The nanobody in this run covered a largely helical, hydrophobic surface, bordered by a strand and loops, on an ankyrin repeat domain-containing protein from Bdellovibrionales. Every structure and binding effect described here was computed, and none was measured.

Target sequence: MLKGFNSDVEFDGRTYHVQTEDWGQRNPFLVSRVFLHGAVLRTLKTSYTDVLPEALAKDKQALHLAMELQHQKILDLLLSGKLVN

Starting nanobody: EVQLVESGGGLVQPGGSLRLSCAASGSISSKFLLAWYRQAPGKGRELVAGILSNGRTYYADSVKGRFTISRDNAKNTLYLQMNSLRPEDTAVYYCAFSLPFSLEGSSNYYWGQGTLVTVSS

Predicted complex (target, then binder):
Amino acid sequence: MLKGFNSDVEFDGRTYHVQTEDWGQRNPFLVSRVFLHGAVLRTLKTSYTDVLPEALAKDKQALHLAMELQHQKILDLLLSGKLVN
Amino acid sequence: EVQLVESGGGLVQPGGSLRLSCAASGSISSKFLLAWYRQAPGKGRELVAGILSNGRTYYADSVKGRFTISRDNAKNTLYLQMNSLRPEDTAVYYCAFSLPFSLEGSSNYYWGQGTLVTVSS
């Protein structure tokens, strides 16, 4: 399992927490959750092979980059108002 | 929608060189993986080379030391320099780009139509 990402962002007067985790090779998903006031608003799952060929799906550096880019994209969508409500 | 167009394929003798290009209709700097695949007659499509958005590269063992993947983000173009070509390199070569994340569950990959490379004496 790879070290995940956590961010707080403000949008429309509210503070959201975004967490992105790697569930590991036995459950090969990069999973992001968006929280408001401690409640999960969205859960977003990406399988390893959705973004990498099988030959690269075990490469830790490639997976960590995919996780970082997923996290950043979710923050961008949230700040543009395209992710919630 | 991003469209990908390969060029540079052709007939070459063993030991020769070719440079393939893949022109994209949109930005390649926002993509996660930029890759070349190939498919020989009667075989499955296989990864040949890839470059990640951070510049890290990958090569299939069969092409290491002979092929070089590169990109030009300003021109939205991916390249494959193929040197010391062998008859077993004969295939249709496809470029492909992947996205780092997609909200709507659509495909994370875009594919070109392919360019034929024939290595024959």
């Amino acid at each position: 399992m790879l070290k995940g990402f956590n961010s707080d962002v403000e949008f429309d007067g509210r503070t959201y927490h975004v967490q992105t985790e790697d569930w590991g090779q036995r459950n090969p998903f990069l999973v992001s959750r968006v929280f408001l006031h401690g409640a999960v608003l969205r859960t977003l799952k990406t399988s390893y092979t959705d973004v990498l060929p099988e030959a690269l799906a075990k490469d830790k550096q490639a997976l960590h980059l995919a996780m970082e880019l997923q996290h950043q994209k979710i923050l961008d969508l949230l700040l543009s108002g395209k992710l919630v409500n | 929608e991003v469209q990908l167009v390969e060029s540079g394929g052709g007939l070459v003798q063993p030991g020769g060189s070719l440079r393939l290009s893949c022109a994209a209709s949109g930005s390649i700097s926002s993509k996660f993986l930029l890759a070349w695949y190939r498919q020989a007659p009667g075989k499955g499509r296989e990864l040949v080379a890839g470059i990640l958005s951070n510049g890290r590269t990958y090569y299939a063992d069969s092409v290491k030391g002979r092929f070089t993947i590169s990109r030009d983000n300003a021109k939205n173009t991916l390249y494959l320099q193929m040197n010391s070509l062998r008859p077993e390199d004969t295939a249709v070569y496809y470029c492909a780009f992947s996205l780092p994340f997609s909200l709507e569950g659509s495909s994370n990959y875009y594919w070109g139509q392919g360019t034929l490379v024939t290595v024959s004496s």

Numbering is sequential along each chain rather than following an antibody scheme. Target residues are labelled as such, and all others belong to the binder. Each candidate was built on and compared with the parent, the best design up to that point.

Candidate 1, S53I+R56Y+L103I, ranked worse than the starting design. In CDR2, I53 settled against target L65, while I103 in CDR3 extended its contact from target L77 to L44 and L83. Y56, however, offered only a hydrogen bond to target D59, where arginine had formed a salt bridge and also engaged target Q61. Losing that charge pair may have outweighed the added packing.

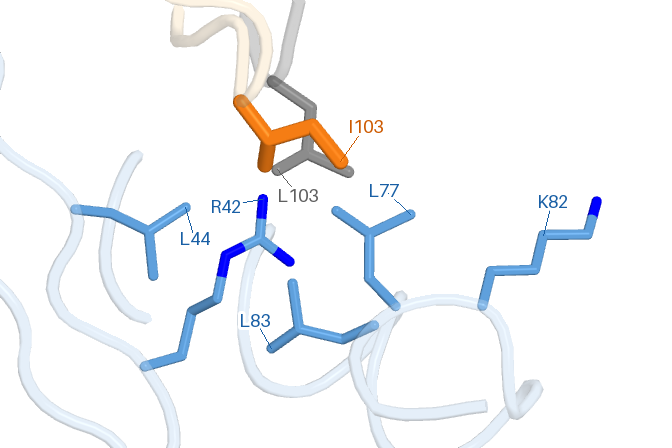
L103I near target L44, L77 and L83, with the old side chain gray, the new one orange and the target's residues blue. Dashes in these pictures mark polar contacts in a single prediction; the text follows the consensus of the predictions, so the two can differ.

Candidate 2, F101L in CDR3, ranked about level with the parent and was not kept. Leucine met the same target residues as phenylalanine, L44, Q70, K73 and I74, which suggested that this site did not require an aromatic ring.

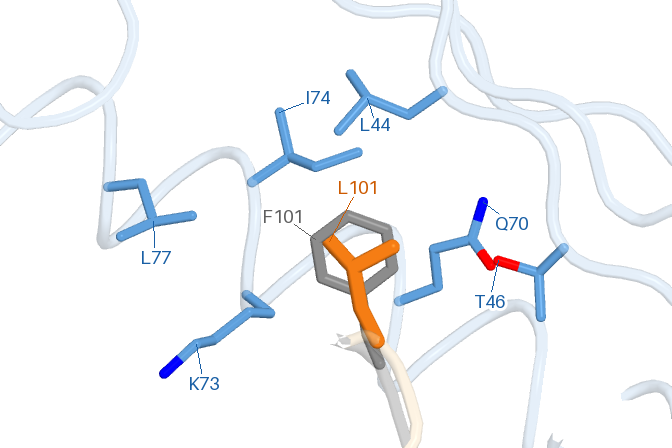
F101L among target L44, Q70, K73 and I74.

Candidate 3, Y58Q+S98T+Y109G, was expected to be a much weaker binder. It could not be placed reliably on the target. In the parent, Y58 had rested on target L56, Y109 on target V51, and S98 had hydrogen-bonded to the V51 backbone. Removing both rings was a plausible cause, though no substitution was isolated.

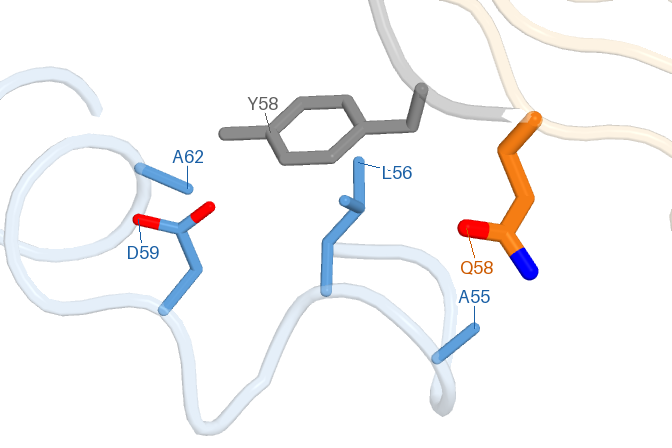
Y58Q beside target A55, L56 and D59.

With F32I in CDR1, candidate 4 left predicted affinity essentially unchanged, and the parent stayed. The smaller isoleucine held target V51, A66 and L69 but lost target L52 and L65. New contacts may have compensated: L33 reached target L56, and P100 and the F101 backbone engaged target K73.

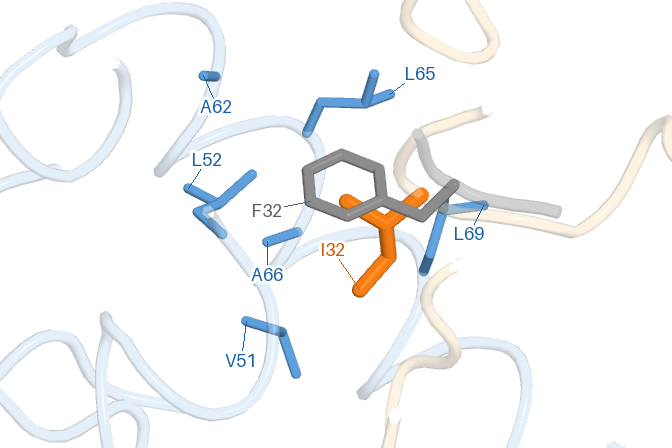
F32I facing target V51, L52, L65, A66 and L69.

Candidate 5, S53I+N108L+Y109R, was expected to enhance affinity and became the parent. I53 lay against target L65 and L69, which serine had only grazed. In CDR3, L108 put a nonpolar side chain on target D50 and V51, and R109 exchanged tyrosine's contact with V51 for a hydrogen bond to the target T49 backbone. L103 gained target L44, while S98 lost its hydrogen bond. Better hydrophobic coverage probably helped, but the credit could not be divided.

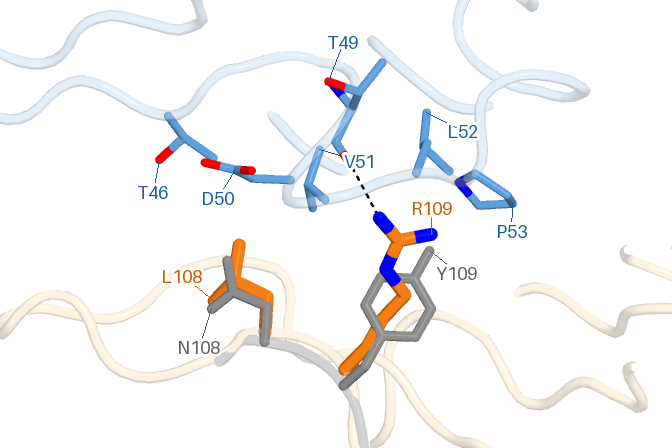
Y109R and N108L along target T49, D50 and V51.

Candidate 6, R56S+L103E, was predicted to destabilize the complex severely. S56 hydrogen-bonded to target Q61 but could not replace the salt bridge to target D59. E103 brought a charge to a hydrophobic patch, retaining target L77 while losing L44 and L83. L108 also came away from target D50 and V51.

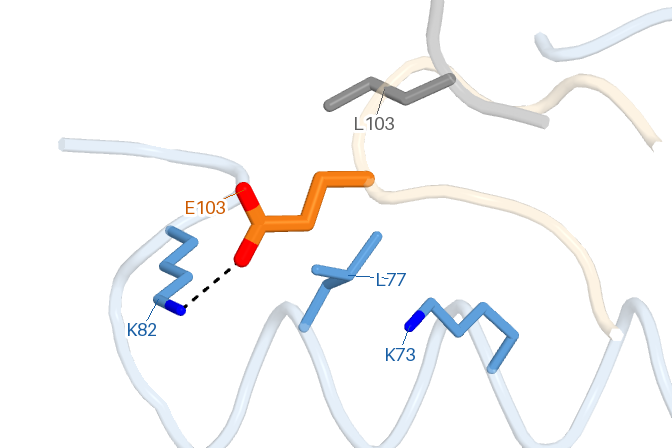
L103E near target K73, L77 and K82, with the old binder laid onto the new pose.

Candidate 7, R56N+R109E, ranked far worse. No dependable binding geometry emerged. The substitutions removed the arginine paired with target D59 and put an acid where R109 had bonded to the target T49 backbone, next to acidic target D50. Either could have been costly.

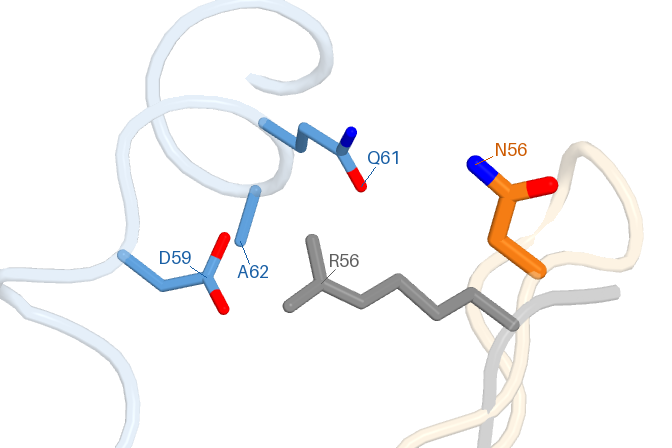
R56N beside target D59, Q61 and A62.

N54I in CDR2 made candidate 8 a weaker predicted binder. Isoleucine preserved asparagine's contact with target L65 and added target Q61, so the contacts did not explain the decline.

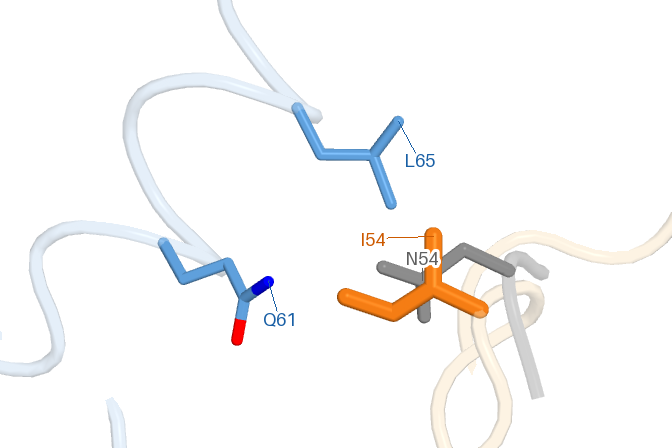
N54I next to target Q61 and L65.

Candidate 9, S98T in CDR3, was predicted to stabilize the complex and was carried forward. Threonine packed against target V51, which serine now scarcely reached, presumably thanks to its extra methyl group. The gain came despite R56 loosening from target Q61 and L103 from target L44 and L83. Candidate 3 had contained the same substitution, showing how companions and background can obscure a useful change.

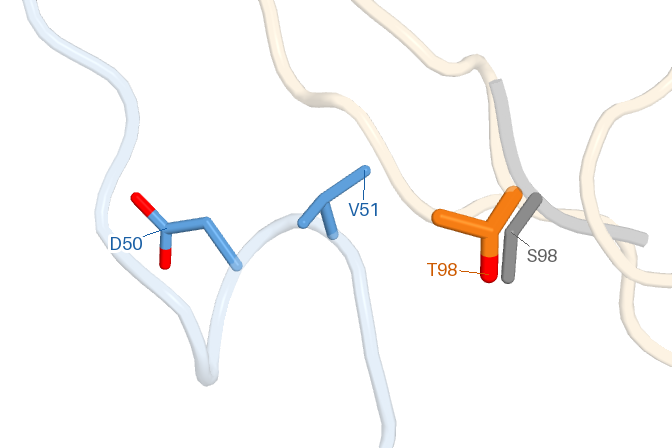
S98T beside target D50 and V51.

Candidate 10, T98I+F101Y+L108Y, was expected to reduce affinity sharply. I98 stayed on target V51, Y108 added packing and a hydrogen bond at target T46, and R109 bonded to the target T49 backbone. Y101, though, kept only target K73, giving up L44, Q70 and I74. Its hydroxyl may have fitted poorly in a site that had accepted phenylalanine and leucine.

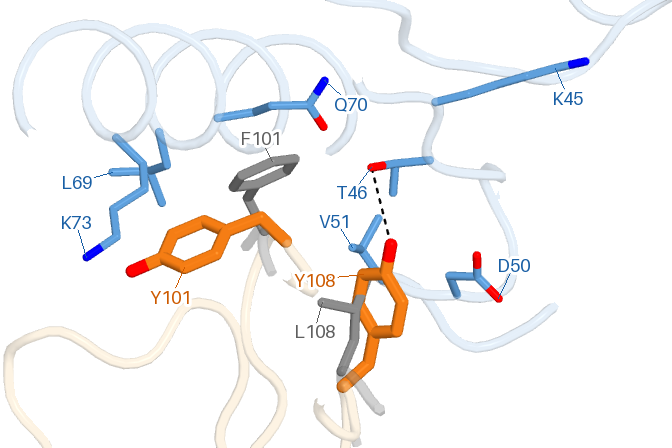
F101Y and L108Y with target T46, D50, V51, Q70 and K73.

For candidate 11, F32L+L108N+R109L, the prediction was a weaker binder. L32 retained phenylalanine's partners, but N108 lost target D50, and L109 made no lasting contact where arginine had by then been bonding to the D50 backbone. Small gains at target L56, Q61 and L65 evidently did not make up the difference.

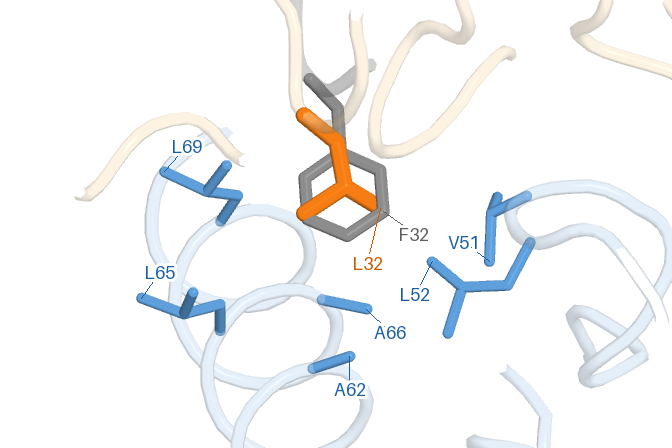
F32L amid target V51, L52, L65, A66 and L69.

Candidate 12, T98D+R109K, ranked far below the parent. Its placement was too uncertain for contacts to be read. Aspartate put a charge at the position that had packed on target V51, a likely penalty, although lysine may also have failed to reproduce arginine's bond to the target D50 backbone.

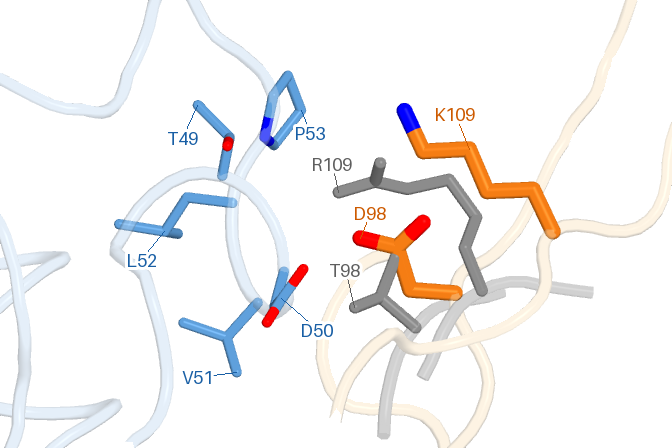
R109K and T98D near target T49, D50 and V51.

Candidate 13 carried F32L alone and was expected to reduce affinity. Leucine still touched target V51, L52, L65, A66 and L69, while L33 gained target L56 and R56 regained target Q61. These contacts gave no reason for the loss, and size alone was not a satisfying answer, since isoleucine had been neutral on an earlier parent.

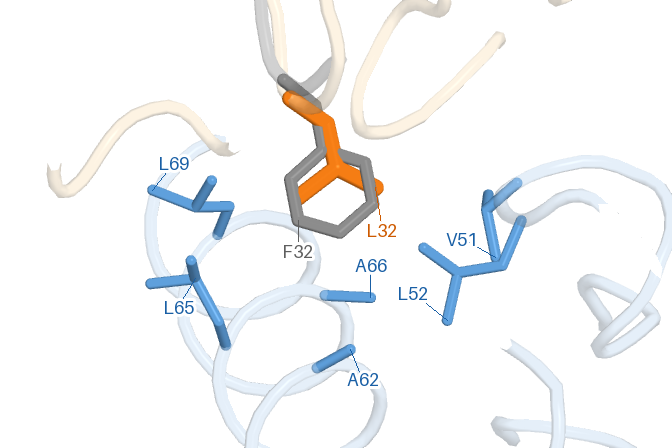
F32L against target V51, L52, L65, A66 and L69.

Candidate 14, L52R+L108V, was predicted to destabilize the complex greatly. The nanobody found no well-defined position. Its L52, in CDR2, had touched target A62, and a long, charged arginine probably suited that nonpolar spot badly. Shortening the side chain over target D50 and V51 may have contributed.

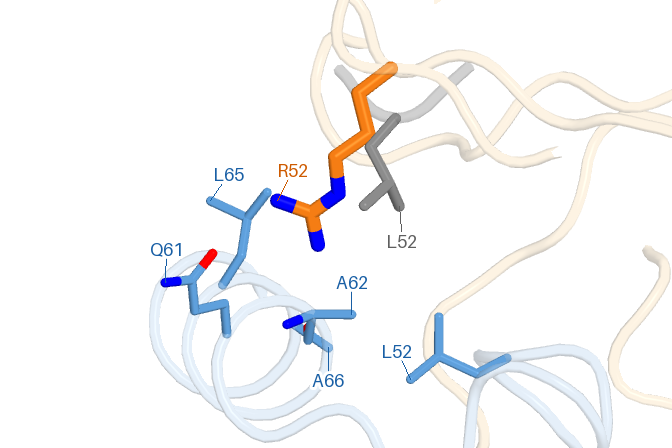
Binder L52R near target L52, A62 and L65, with the variant laid onto the earlier design's pose.

Candidate 15, L52F+S106G, was expected to be a stronger binder and replaced the parent. F52 kept target A62 and spread onto target L52 and L56. L103 recovered target L44 and L83, R56 traded its hydrogen bond to target Q61 for packing, and Y58 left target A55. The larger ring was the visible explanation, but G106, though it had no steady contact, could have helped by changing the shape of CDR3.

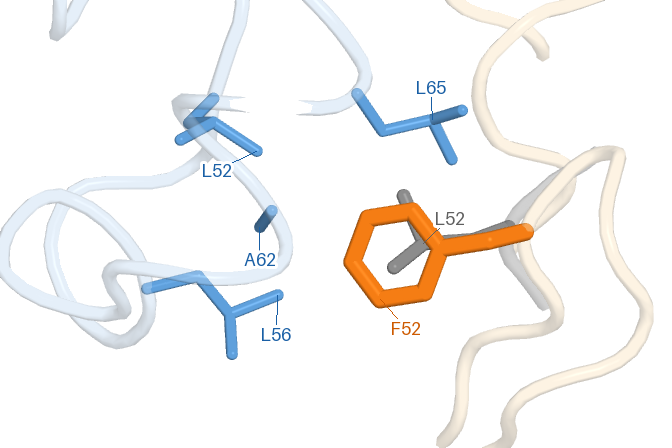
Binder L52F facing target L52, L56 and A62.

Candidate 16, L33I+N54V+R56N, ranked much worse. No trustworthy complex was obtained. Beta-branched side chains replaced those touching target P53 and L65, and the salt bridge partner of target D59 was gone. Every candidate lacking R56 had fallen behind, though always with other substitutions present.

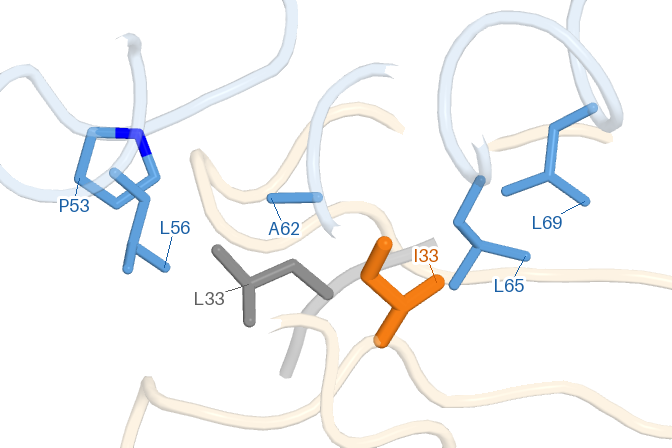
L33I near target P53 and L56.

L33H in CDR1, candidate 17, was predicted to destabilize the complex. Histidine remained on target P53, while R56 slipped off target Q61. A polar ring was perhaps a poorer partner for proline than leucine had been.

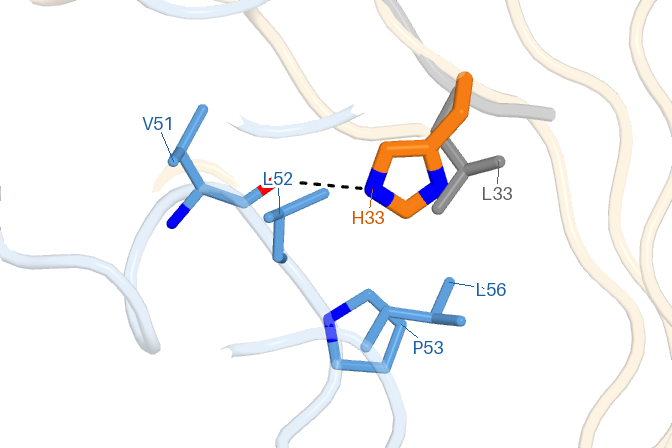
L33H beside target V51, P53 and L56.

Candidate 18, L108S, was expected to be a weaker binder. Packing on target D50 and V51 gave way to a backbone-to-backbone hydrogen bond with D50, and R56 regained its bond to target Q61. Those polar links apparently did not repay the lost nonpolar contact.

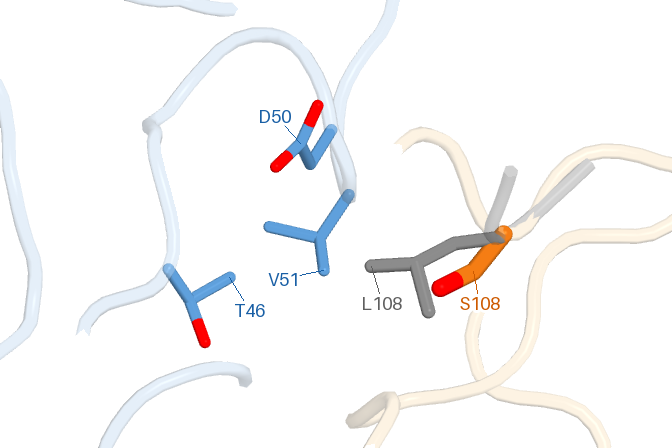
L108S next to target T46, D50 and V51.

The best design overall was candidate 15, which carried L52F+S53I+S98T+S106G+N108L+Y109R. It ranked far better than the start, and its interface was predicted with confidence.

Final nanobody: EVQLVESGGGLVQPGGSLRLSCAASGSISSKFLLAWYRQAPGKGRELVAGIFINGRTYYADSVKGRFTISRDNAKNTLYLQMNSLRPEDTAVYYCAFTLPFSLEGGSLRYWGQGTLVTVSS

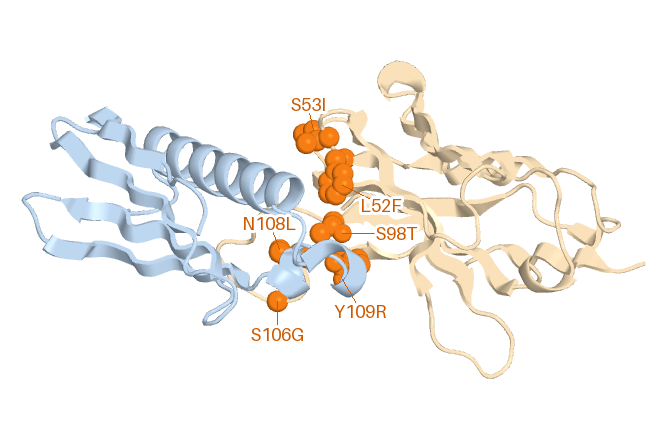
The whole final complex, with the target pale blue, the binder pale orange and the side chains that differ from the start as orange spheres.

The predictions favored broad hydrophobic coverage with a well-placed salt bridge. F32 spanned target V51, L52, L65, A66 and L69, supported by F52 on target L52, L56 and A62, I53 on target L65 and P100 on target L69. L33, framework L47 and Y58 covered target P53 and L56. Target V51 was best served by a small threonine at 98 and a leucine at 108. Position 101 took phenylalanine or leucine against target L44 and I74, and L103 covered the adjoining patch around target L77. At the polar edge, arginine at 56 was favored opposite target D59. R109 was also retained, although it had no steady contact in the final model.

The predictions argued against charges at 52, 98 and 103, tyrosine at 101 and replacing R56, all on evidence from combined substitutions. Single substitutions disfavored leucine at 32, histidine at 33, isoleucine at 54 and serine at 108. Added contacts alone did not guarantee better predicted binding.